The site on this DUF1840 domain-containing protein from Betaproteobacteria poses a problem of mixed chemistry. Valine, leucine and tyrosine side chains lie among charged and polar groups on neighbouring strands, loops and helices. A binder has to cover the nonpolar surface while compensating the polar groups from which it displaces water.

Target sequence: MLVKFNSSTSGQIMMFAPAARQLLEILHKDCTARGVITSEQLPEAIERLRRAVAGGGSNGTLPPQAGTPAQDDDSNDDRRADGPPIGLAQRAFPLIELLEWTRKEDGYILWEAAKDF

Starting binder, a 124-residue nanobody: EVQLLESGGGEVQPGGSLRLSCAASGFTISSYYMSWYRQAPGKQREWVSTITTRGRTGYAESVKGRFTISRDNAKNTLYLQMSSLRAEDTAVYYCAKVEFYPTSDTNYEPKDYWGQGTLVTVKP

Here is the predicted structure of the unmutated complex.
């Protein structure tokens, strides 16, 4: 199941529900079919995601970004919560970038899915 | 009572221009995020553009550089200036007031108020 994160100002990204759930749980969001990260929530949301990525160990030397927008499905290894957090960093960075651009433009994020996840 | 009345749609040739208007009543448009959406026959409604309370603007990639969102706070009216129109721009265009309400301490649910829409048809 795909979850779409739409910025009011800065584009969109898609990811599968397991990855979206992981990121939204870091943000203390319920994984509802529709939800919002308001402009007032963006600074804390960005900080939470960056902290989670940094707290995962050696992700300070993150791999060079996949040059393609589709690298979000490169890892079915997300189930390894106790292993290296490479999957977390790679999944989080596109969302972090979207949040940062959206914050800069005074926007908000809307996510949508077919059902709660 | 919130009301949004779109106007300015019509038939236009490819490469032509139209200006859509959205007269708002029941609220002050500068206090809310205001958006344009569109829906082509048989397709899902898609986001076109948003203007923020501070006047920042965002555009879908398909319309960037061709469409301009603006507002006139004195007339409480939102505008969409469309230029270089293409056949794929044919749709019903909707004005939206964007509003969120809390469902818990950290969660919000989006609630959009929509107008009736105005039809834009791009034909040779």
């Amino acid at each position: 199941m795909l979850v779409k994160f739409n910025s009011s100002t800065s584009g969109q990204i898609m990811m599968f529900a397991p990855a979206a759930r992981q990121l939204l749980e870091i943000l203390h969001k319920d994984c509802t079919a529709r939800g919002v990260i308001t402009s007032e929530q963006l600074p804390e949301a960005i900080e939470r995601l960056r902290r989670a990525v940094a707290g995962g160990g050696s992700n300070g030397t993150l791999p060079p970004q996949a040059g393609t927008p589709a690298q979000d499905d490169d890892s079915n290894d997300d189930r390894r919560a106790d292993g290296p957090p490479i999957g977390l960093a790679q999944r989080a960075f596109p969302l972090i970038e979207l949040l940062e651009w959206t914050r800069k433009e005074d926007g908000y994020i809307l996510w949508e899915a077919a059902k709660d996840f | 009572e919130v009301q949004l009345l779109e106007s300015g749609g019509g038939e236009v040739q490819p490469g032509g221009s139209l200006r859509l208007s959205c007269a708002a009543s029941g609220f002050t448009i500068s206090s809310y995020y205001m958006s344009w959406y569109r829906q082509a026959p048989g397709k899902q409604r898609e986001w076109v553009s948003t203007i923020t309370t501070r006047g920042r603007t965002g555009y879908a990639e398909s319309v960037k550089g061709r469409f301009t969102i603006s507002r006139d706070n004195a007339k409480n009216t939102l505008y969409l200036q469309m230029s270089s129109l293409r056949a794929e721009d044919t749709a019903v265009y909707y004005c939206a007031k964007v509003e969120f309400y809390p469902t818990s301490d950290t969660n919000y649910e989006p609630k959009d108020y929509w107008g009736q829409g105005t039809l834009v048809t791009v034909k040779p």

All structures and binding outcomes here are computed predictions, not measurements. Numbering runs sequentially along each chain and follows no antibody scheme. Headings and mutations refer to the binder, and each round builds on, and is compared with, the running best.

## Round 1: Gly58 and Phe100

With G58D+F100L, predicted affinity falls sharply. In the starting design, Gly58 in CDR2 grazes target Ser8 and Thr9, while Phe100 in CDR3 rests against target Val36 and Tyr108. The variant cannot be placed reliably. Either the added charge or the lost ring could be responsible, and neither mutation is kept.

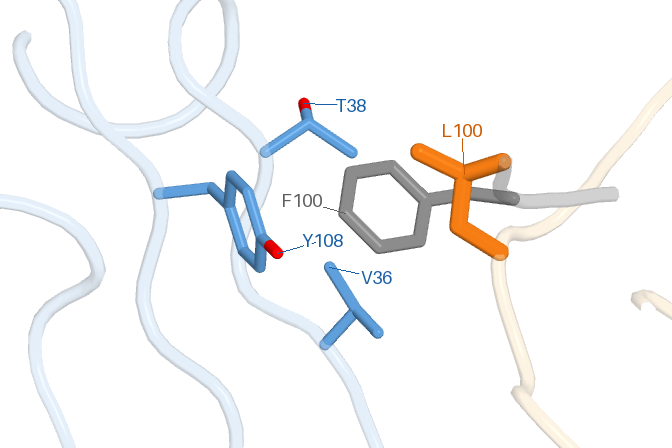
F100L beside target Val36, Thr38 and Tyr108, with the old side chain gray, the new one orange and target residues blue. Only one of the repeated predictions is pictured each time, with dashes for its possible hydrogen bonds; the text counts only contacts that most of the models share.

## Round 2: Pro110

P110V ranks higher and becomes the running best. The CDR3 proline lies against target Arg34 and Leu110. Valine keeps both contacts, adds target Gly35 and Val36, and forms a backbone hydrogen bond to Arg34. A branched side chain and a backbone freed from the proline ring probably fit this strand better, even though binder Thr52 and Val98 loosen their contacts.

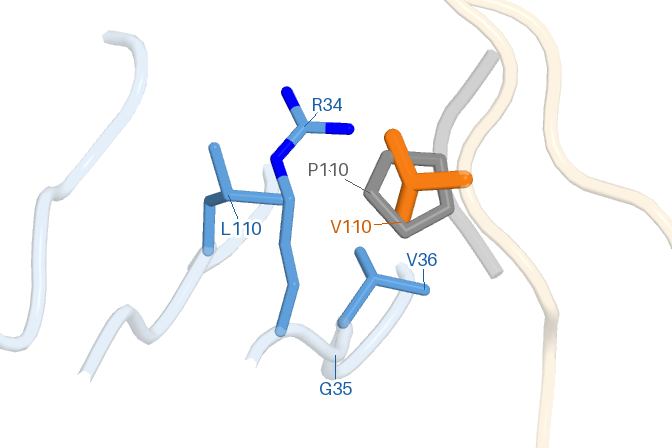
P110V against target Arg34, Gly35, Val36 and Leu110.

## Round 3: Arg56 and Phe100

R56Q+F100S is far inferior by the score. Arg56 in CDR2 forms a salt bridge with target Glu105 and a hydrogen bond to the backbone of target Lys104, while binder Phe100 covers target Val36, Thr38 and Tyr108. Charge and ring vanish together, and no dependable complex emerges to separate their effects.

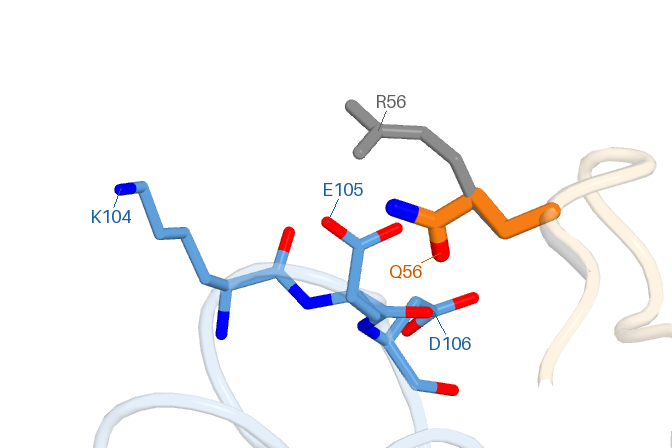
R56Q laid onto the earlier design's pose, near target Lys104, Glu105 and Asp106.

## Round 4: Arg56 and Phe100 again

Predicted affinity decreases steeply with R56F+F100L. Binder Phe56 leans on target Glu105 and Asp106 without arginine's polar bonds. Binder Leu100 still meets target Val36 and Tyr108 but loses Thr38. This pair alone cannot show which change is costly.

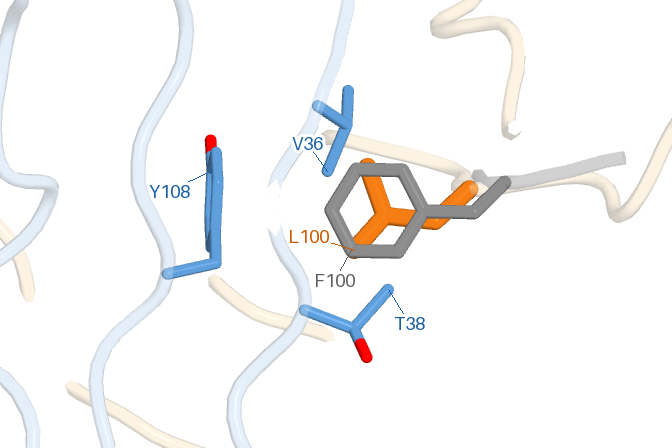
F100L with target Val36, Thr38 and Tyr108.

## Round 5: Phe100 and Val110

F100L+V110P ranks much lower. Leucine reaches the same target residues as phenylalanine, while proline gives up target Gly35 and the backbone bond to target Arg34. Binder Asp112 also loses its salt bridge to that arginine. Undoing round 2 probably explains part of the fall, and leucine may fill its space less well than a flat ring.

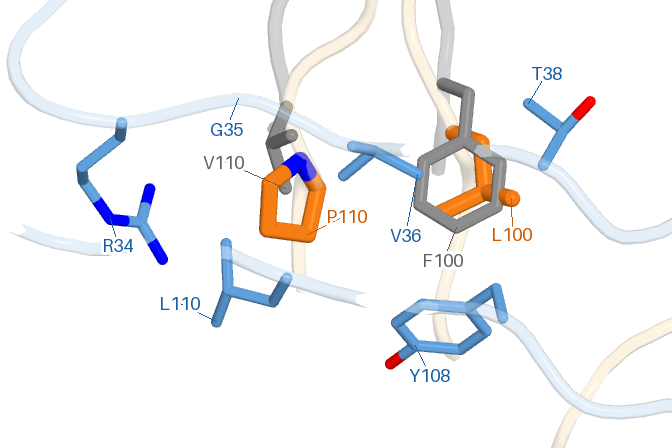
F100L+V110P among target Arg34, Gly35, Val36, Thr38, Tyr108 and Leu110.

## Round 6: Thr57 and Tyr59

T57V+Y59D leaves predicted affinity about level and is not carried forward. Both original CDR2 residues only brush target Thr9. Afterwards binder Val57 brushes target Glu105 and binder Asp59 stays near Thr9, which suggests a tolerant edge of the interface.

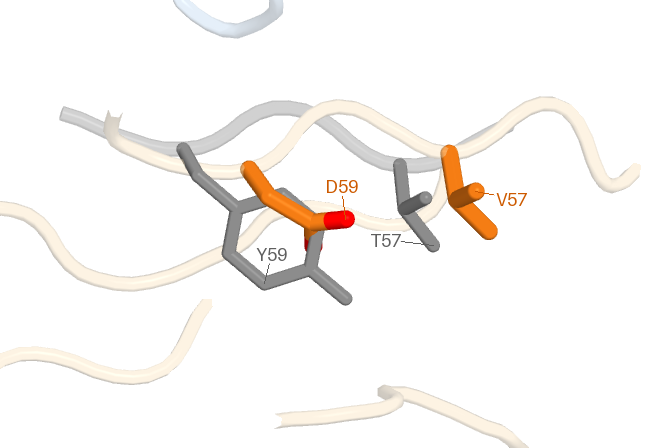
T57V+Y59D, with no target residue close enough to be drawn.

## Round 7: Tyr33 and Asn107

Y33K+N107H brings a large fall in predicted affinity. Tyr33 in CDR1 hydrogen-bonds to the backbone of target Asp106 and lies against target Gly107 and Tyr108. Asn107 in CDR3 fits against target Lys29 and Asp30, bonding to the latter's backbone. The variant has no trustworthy pose, so either mutation could be at fault.

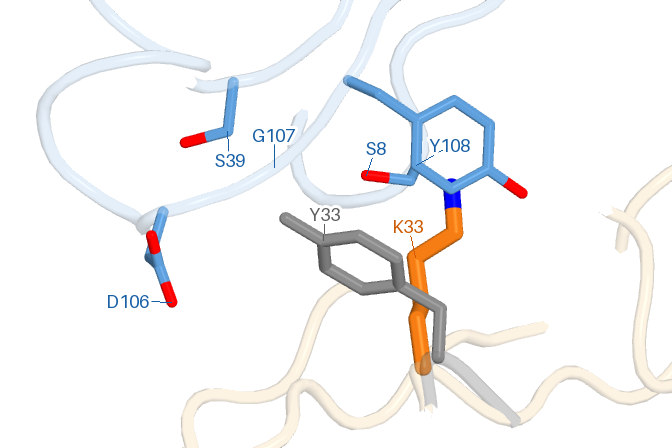
Y33K laid onto the earlier design's pose, near target Ser39, Asp106, Gly107 and Tyr108.

## Round 8: Tyr33

Y33N also ranks far lower, and its placement is again uncertain. Asparagine can form hydrogen bonds, but it is probably too short to reach the backbone of target Asp106 while covering target Gly107 and Tyr108. Replacing this one tyrosine is enough to upset the modelled complex.

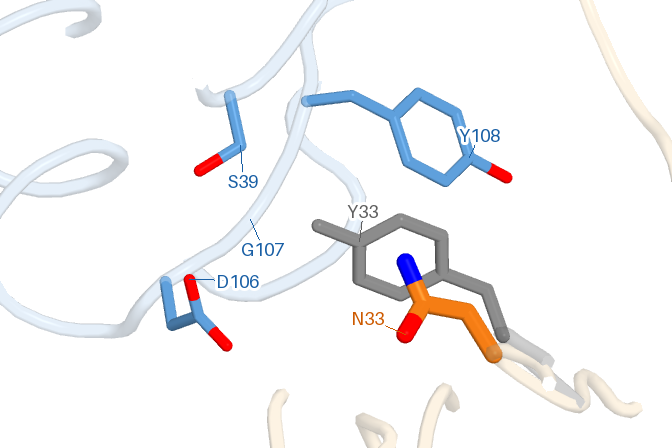
Y33N laid onto the earlier design's pose, beside target Ser39, Asp106, Gly107 and Tyr108.

## Round 9: Thr52 and Gly58

By the score, T52H+G58S is greatly inferior. Both original residues only skim the target. Binder His52 now presses on target Thr9 and Asp106 and bonds to the Asp106 backbone, while binder Ser58 bonds to the backbone of target Ser7 and Ser8. Binder Arg54 loses its packing against Asp106. The contacts, mostly gains, do not explain the result, though crowding or the cost of dehydrating polar groups might.

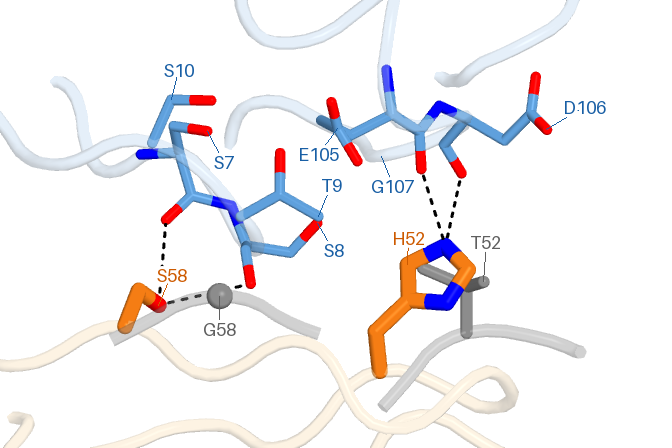
T52H+G58S near target Ser7, Ser8, Thr9 and Asp106.

## Round 10: Arg56

R56F ranks about the same and is not kept. Packing against target Glu105 and Asp106 replaces the salt bridge and backbone hydrogen bond, so those bonds appear dispensable when a ring takes their place. The variant of round 4 differs from this one only by F100L, which points to leucine as the cause of that fall.

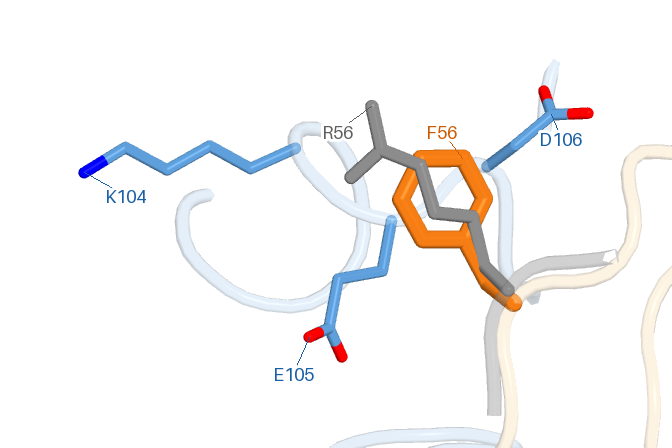
R56F beside target Lys104, Glu105 and Asp106.

## Round 11: Thr106 and Asp112

Predicted affinity increases with T106Y+D112F, and both CDR3 mutations join the running best. Binder Tyr106 trades threonine's hydrogen bond to the backbone of target His28 for packing against that residue, and keeps its own backbone bonds to target Lys29 and Gln41. Binder Phe112 lies against target Arg34 in place of the salt bridge. Rings may gain more here than polar bonds that compete with water, but this round cannot divide the credit.

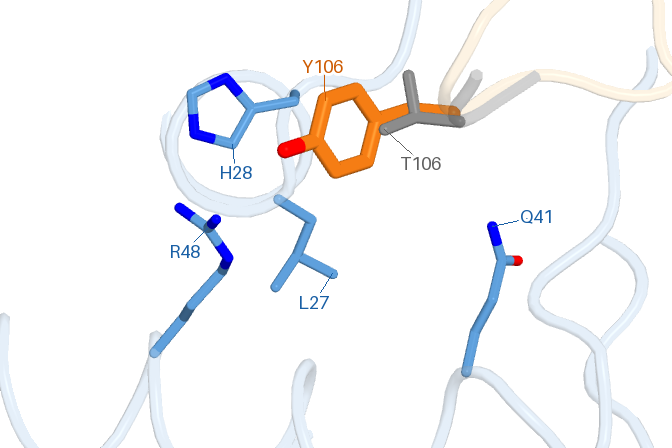
T106Y near target Leu27, His28, Gln41 and Arg48.

## Round 12: Thr53 and Val98

T53K+V98I is superior by the score, and both mutations are carried forward. Binder Thr53 grazes target Asp106, whereas Lys53 has no lasting partner. Binder Ile98, like the valine before it, only just reaches target Tyr108, and binder Arg56 loses its bond to target Lys104. These contacts do not account for the gain. Added positive charge near an acidic patch, or better packing within the binder, might contribute.

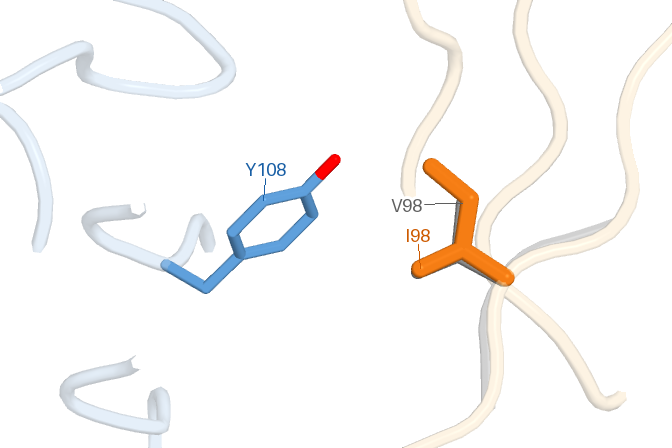
V98I next to target Tyr108.

## Round 13: Phe100 and Tyr101

With F100L+Y101P, predicted affinity falls a long way. Binder Phe100 sits on target Val36, Thr38 and Tyr108, while binder Tyr101 has no stable target contact. The variant yields no convincing pose. Proline may distort CDR3, adding to the effect of a leucine already implicated.

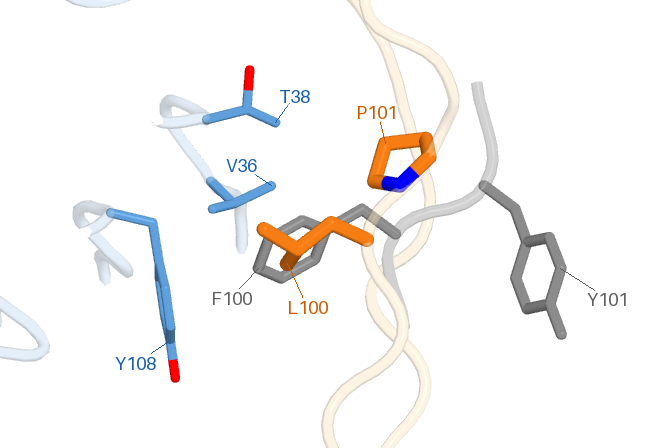
F100L+Y101P with target Val36, Thr38 and Tyr108.

## Round 14: Arg56 and Phe112

R56L+F112L ranks lower. Binder Leu56 touches target Glu105 without a salt bridge, and binder Leu112 scarcely reaches target Arg34, where the ring lay. Binder Tyr108 also loses contact with target Gln41. Leucine offers neither charge nor a flat face, which could matter at either position.

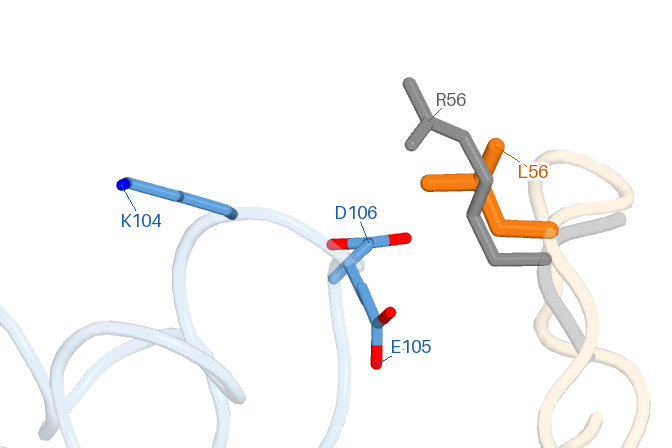
R56L near target Lys104, Glu105 and Asp106.

## Round 15: Phe100

Predicted affinity decreases sharply with F100Y. Tyrosine meets target Val36, Thr38 and Tyr108 just as phenylalanine does, so the contacts give no explanation. The added hydroxyl may crowd a close fit or be buried without a partner.

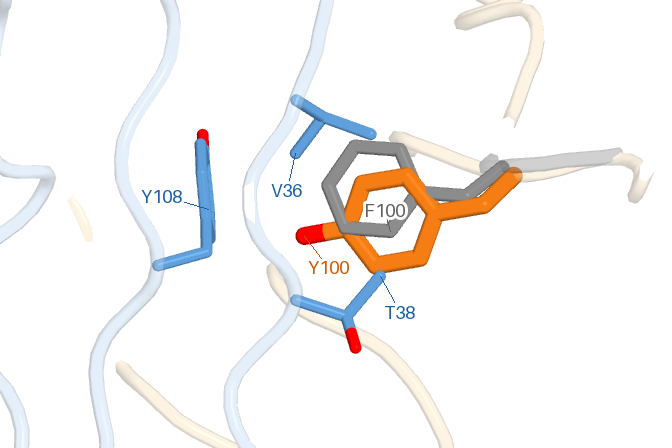
F100Y against target Val36, Thr38 and Tyr108.

## Round 16: Tyr106 and Val110

Y106T+V110P, which restores two starting residues, is inferior by the score. Threonine exchanges ring packing at target His28 for a bond to its backbone, and proline loses target Gly35. The result agrees with rounds 2 and 11 but isolates neither mutation.

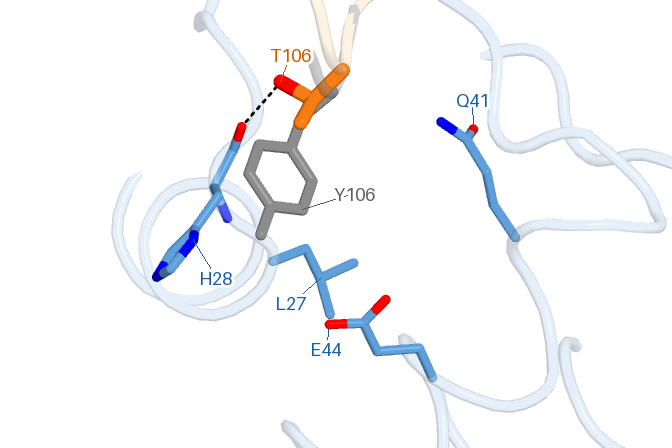
Y106T beside target Leu27, His28, Gln41 and Glu44.

## Round 17: Tyr106

With Y106T alone, predicted affinity falls, so tyrosine stays. Threonine still touches target His28, bonds to its backbone and keeps the backbone bonds to target Lys29 and Gln41. Tyrosine therefore helps in its own right, probably because its broad face is worth more than the extra hydrogen bond.

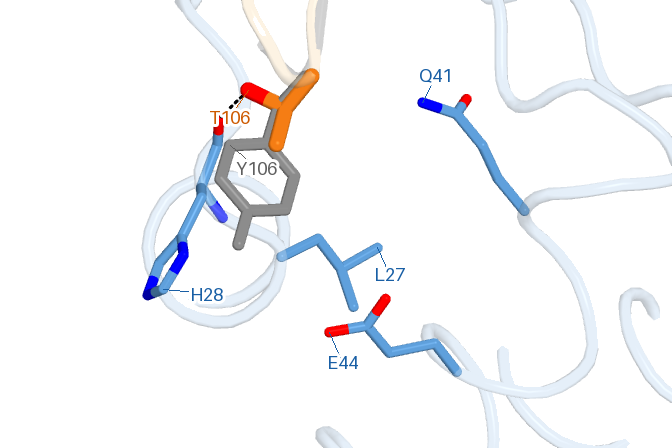
Y106T with target Leu27, His28, Gln41 and Glu44.

## What the site asks of a binder

The best design is that of round 12. It carries T53K+V98I+T106Y+P110V+D112F, ranks far higher than the start and has a confidently predicted interface.

Final sequence: EVQLLESGGGEVQPGGSLRLSCAASGFTISSYYMSWYRQAPGKQREWVSTITKRGRTGYAESVKGRFTISRDNAKNTLYLQMSSLRAEDTAVYYCAKIEFYPTSDYNYEVKFYWGQGTLVTVKP

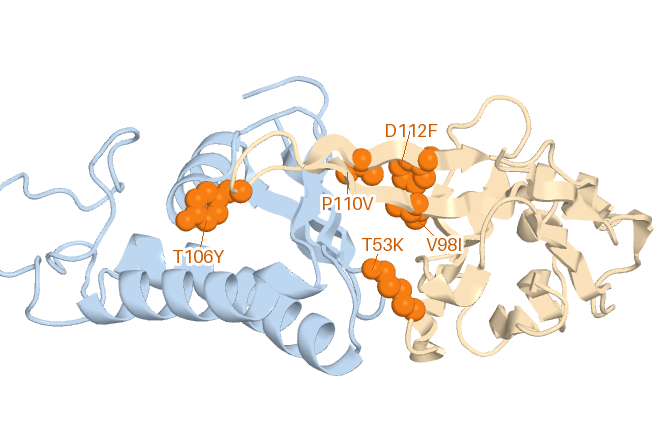
The whole final complex, with the target pale blue, the binder pale orange and side chains that differ from the start as orange spheres.

The predictions favor two aromatic anchors around target Tyr108. Binder Phe100 also covers target Val36 and Thr38, and neither leucine nor tyrosine can stand in for it. Binder Tyr33 combines ring packing with hydrogen bonds to target Ser39 and the backbone of target Asp106.

Along CDR3, they favor Tyr106 against target His28, and valine over proline at binder position 110, on the target strand from Arg34 to Val36. Binder Asn107 and Tyr108 make contacts between these two, although neither is tested alone. Binder Phe112, Lys53 and Ile98 arrive in favorable pairs, so their separate worth is unknown.

In CDR2, position 56 accepts arginine or phenylalanine against target Glu105, and positions 57 and 59 tolerate the one pair tried. The predictions argue against replacing either anchor, placing leucine at both 56 and 112, or enlarging binder Thr52 and Gly58, though that last warning rests only on paired mutations. Overall they favor well-fitted rings and nonpolar side chains over simply adding hydrogen bonds.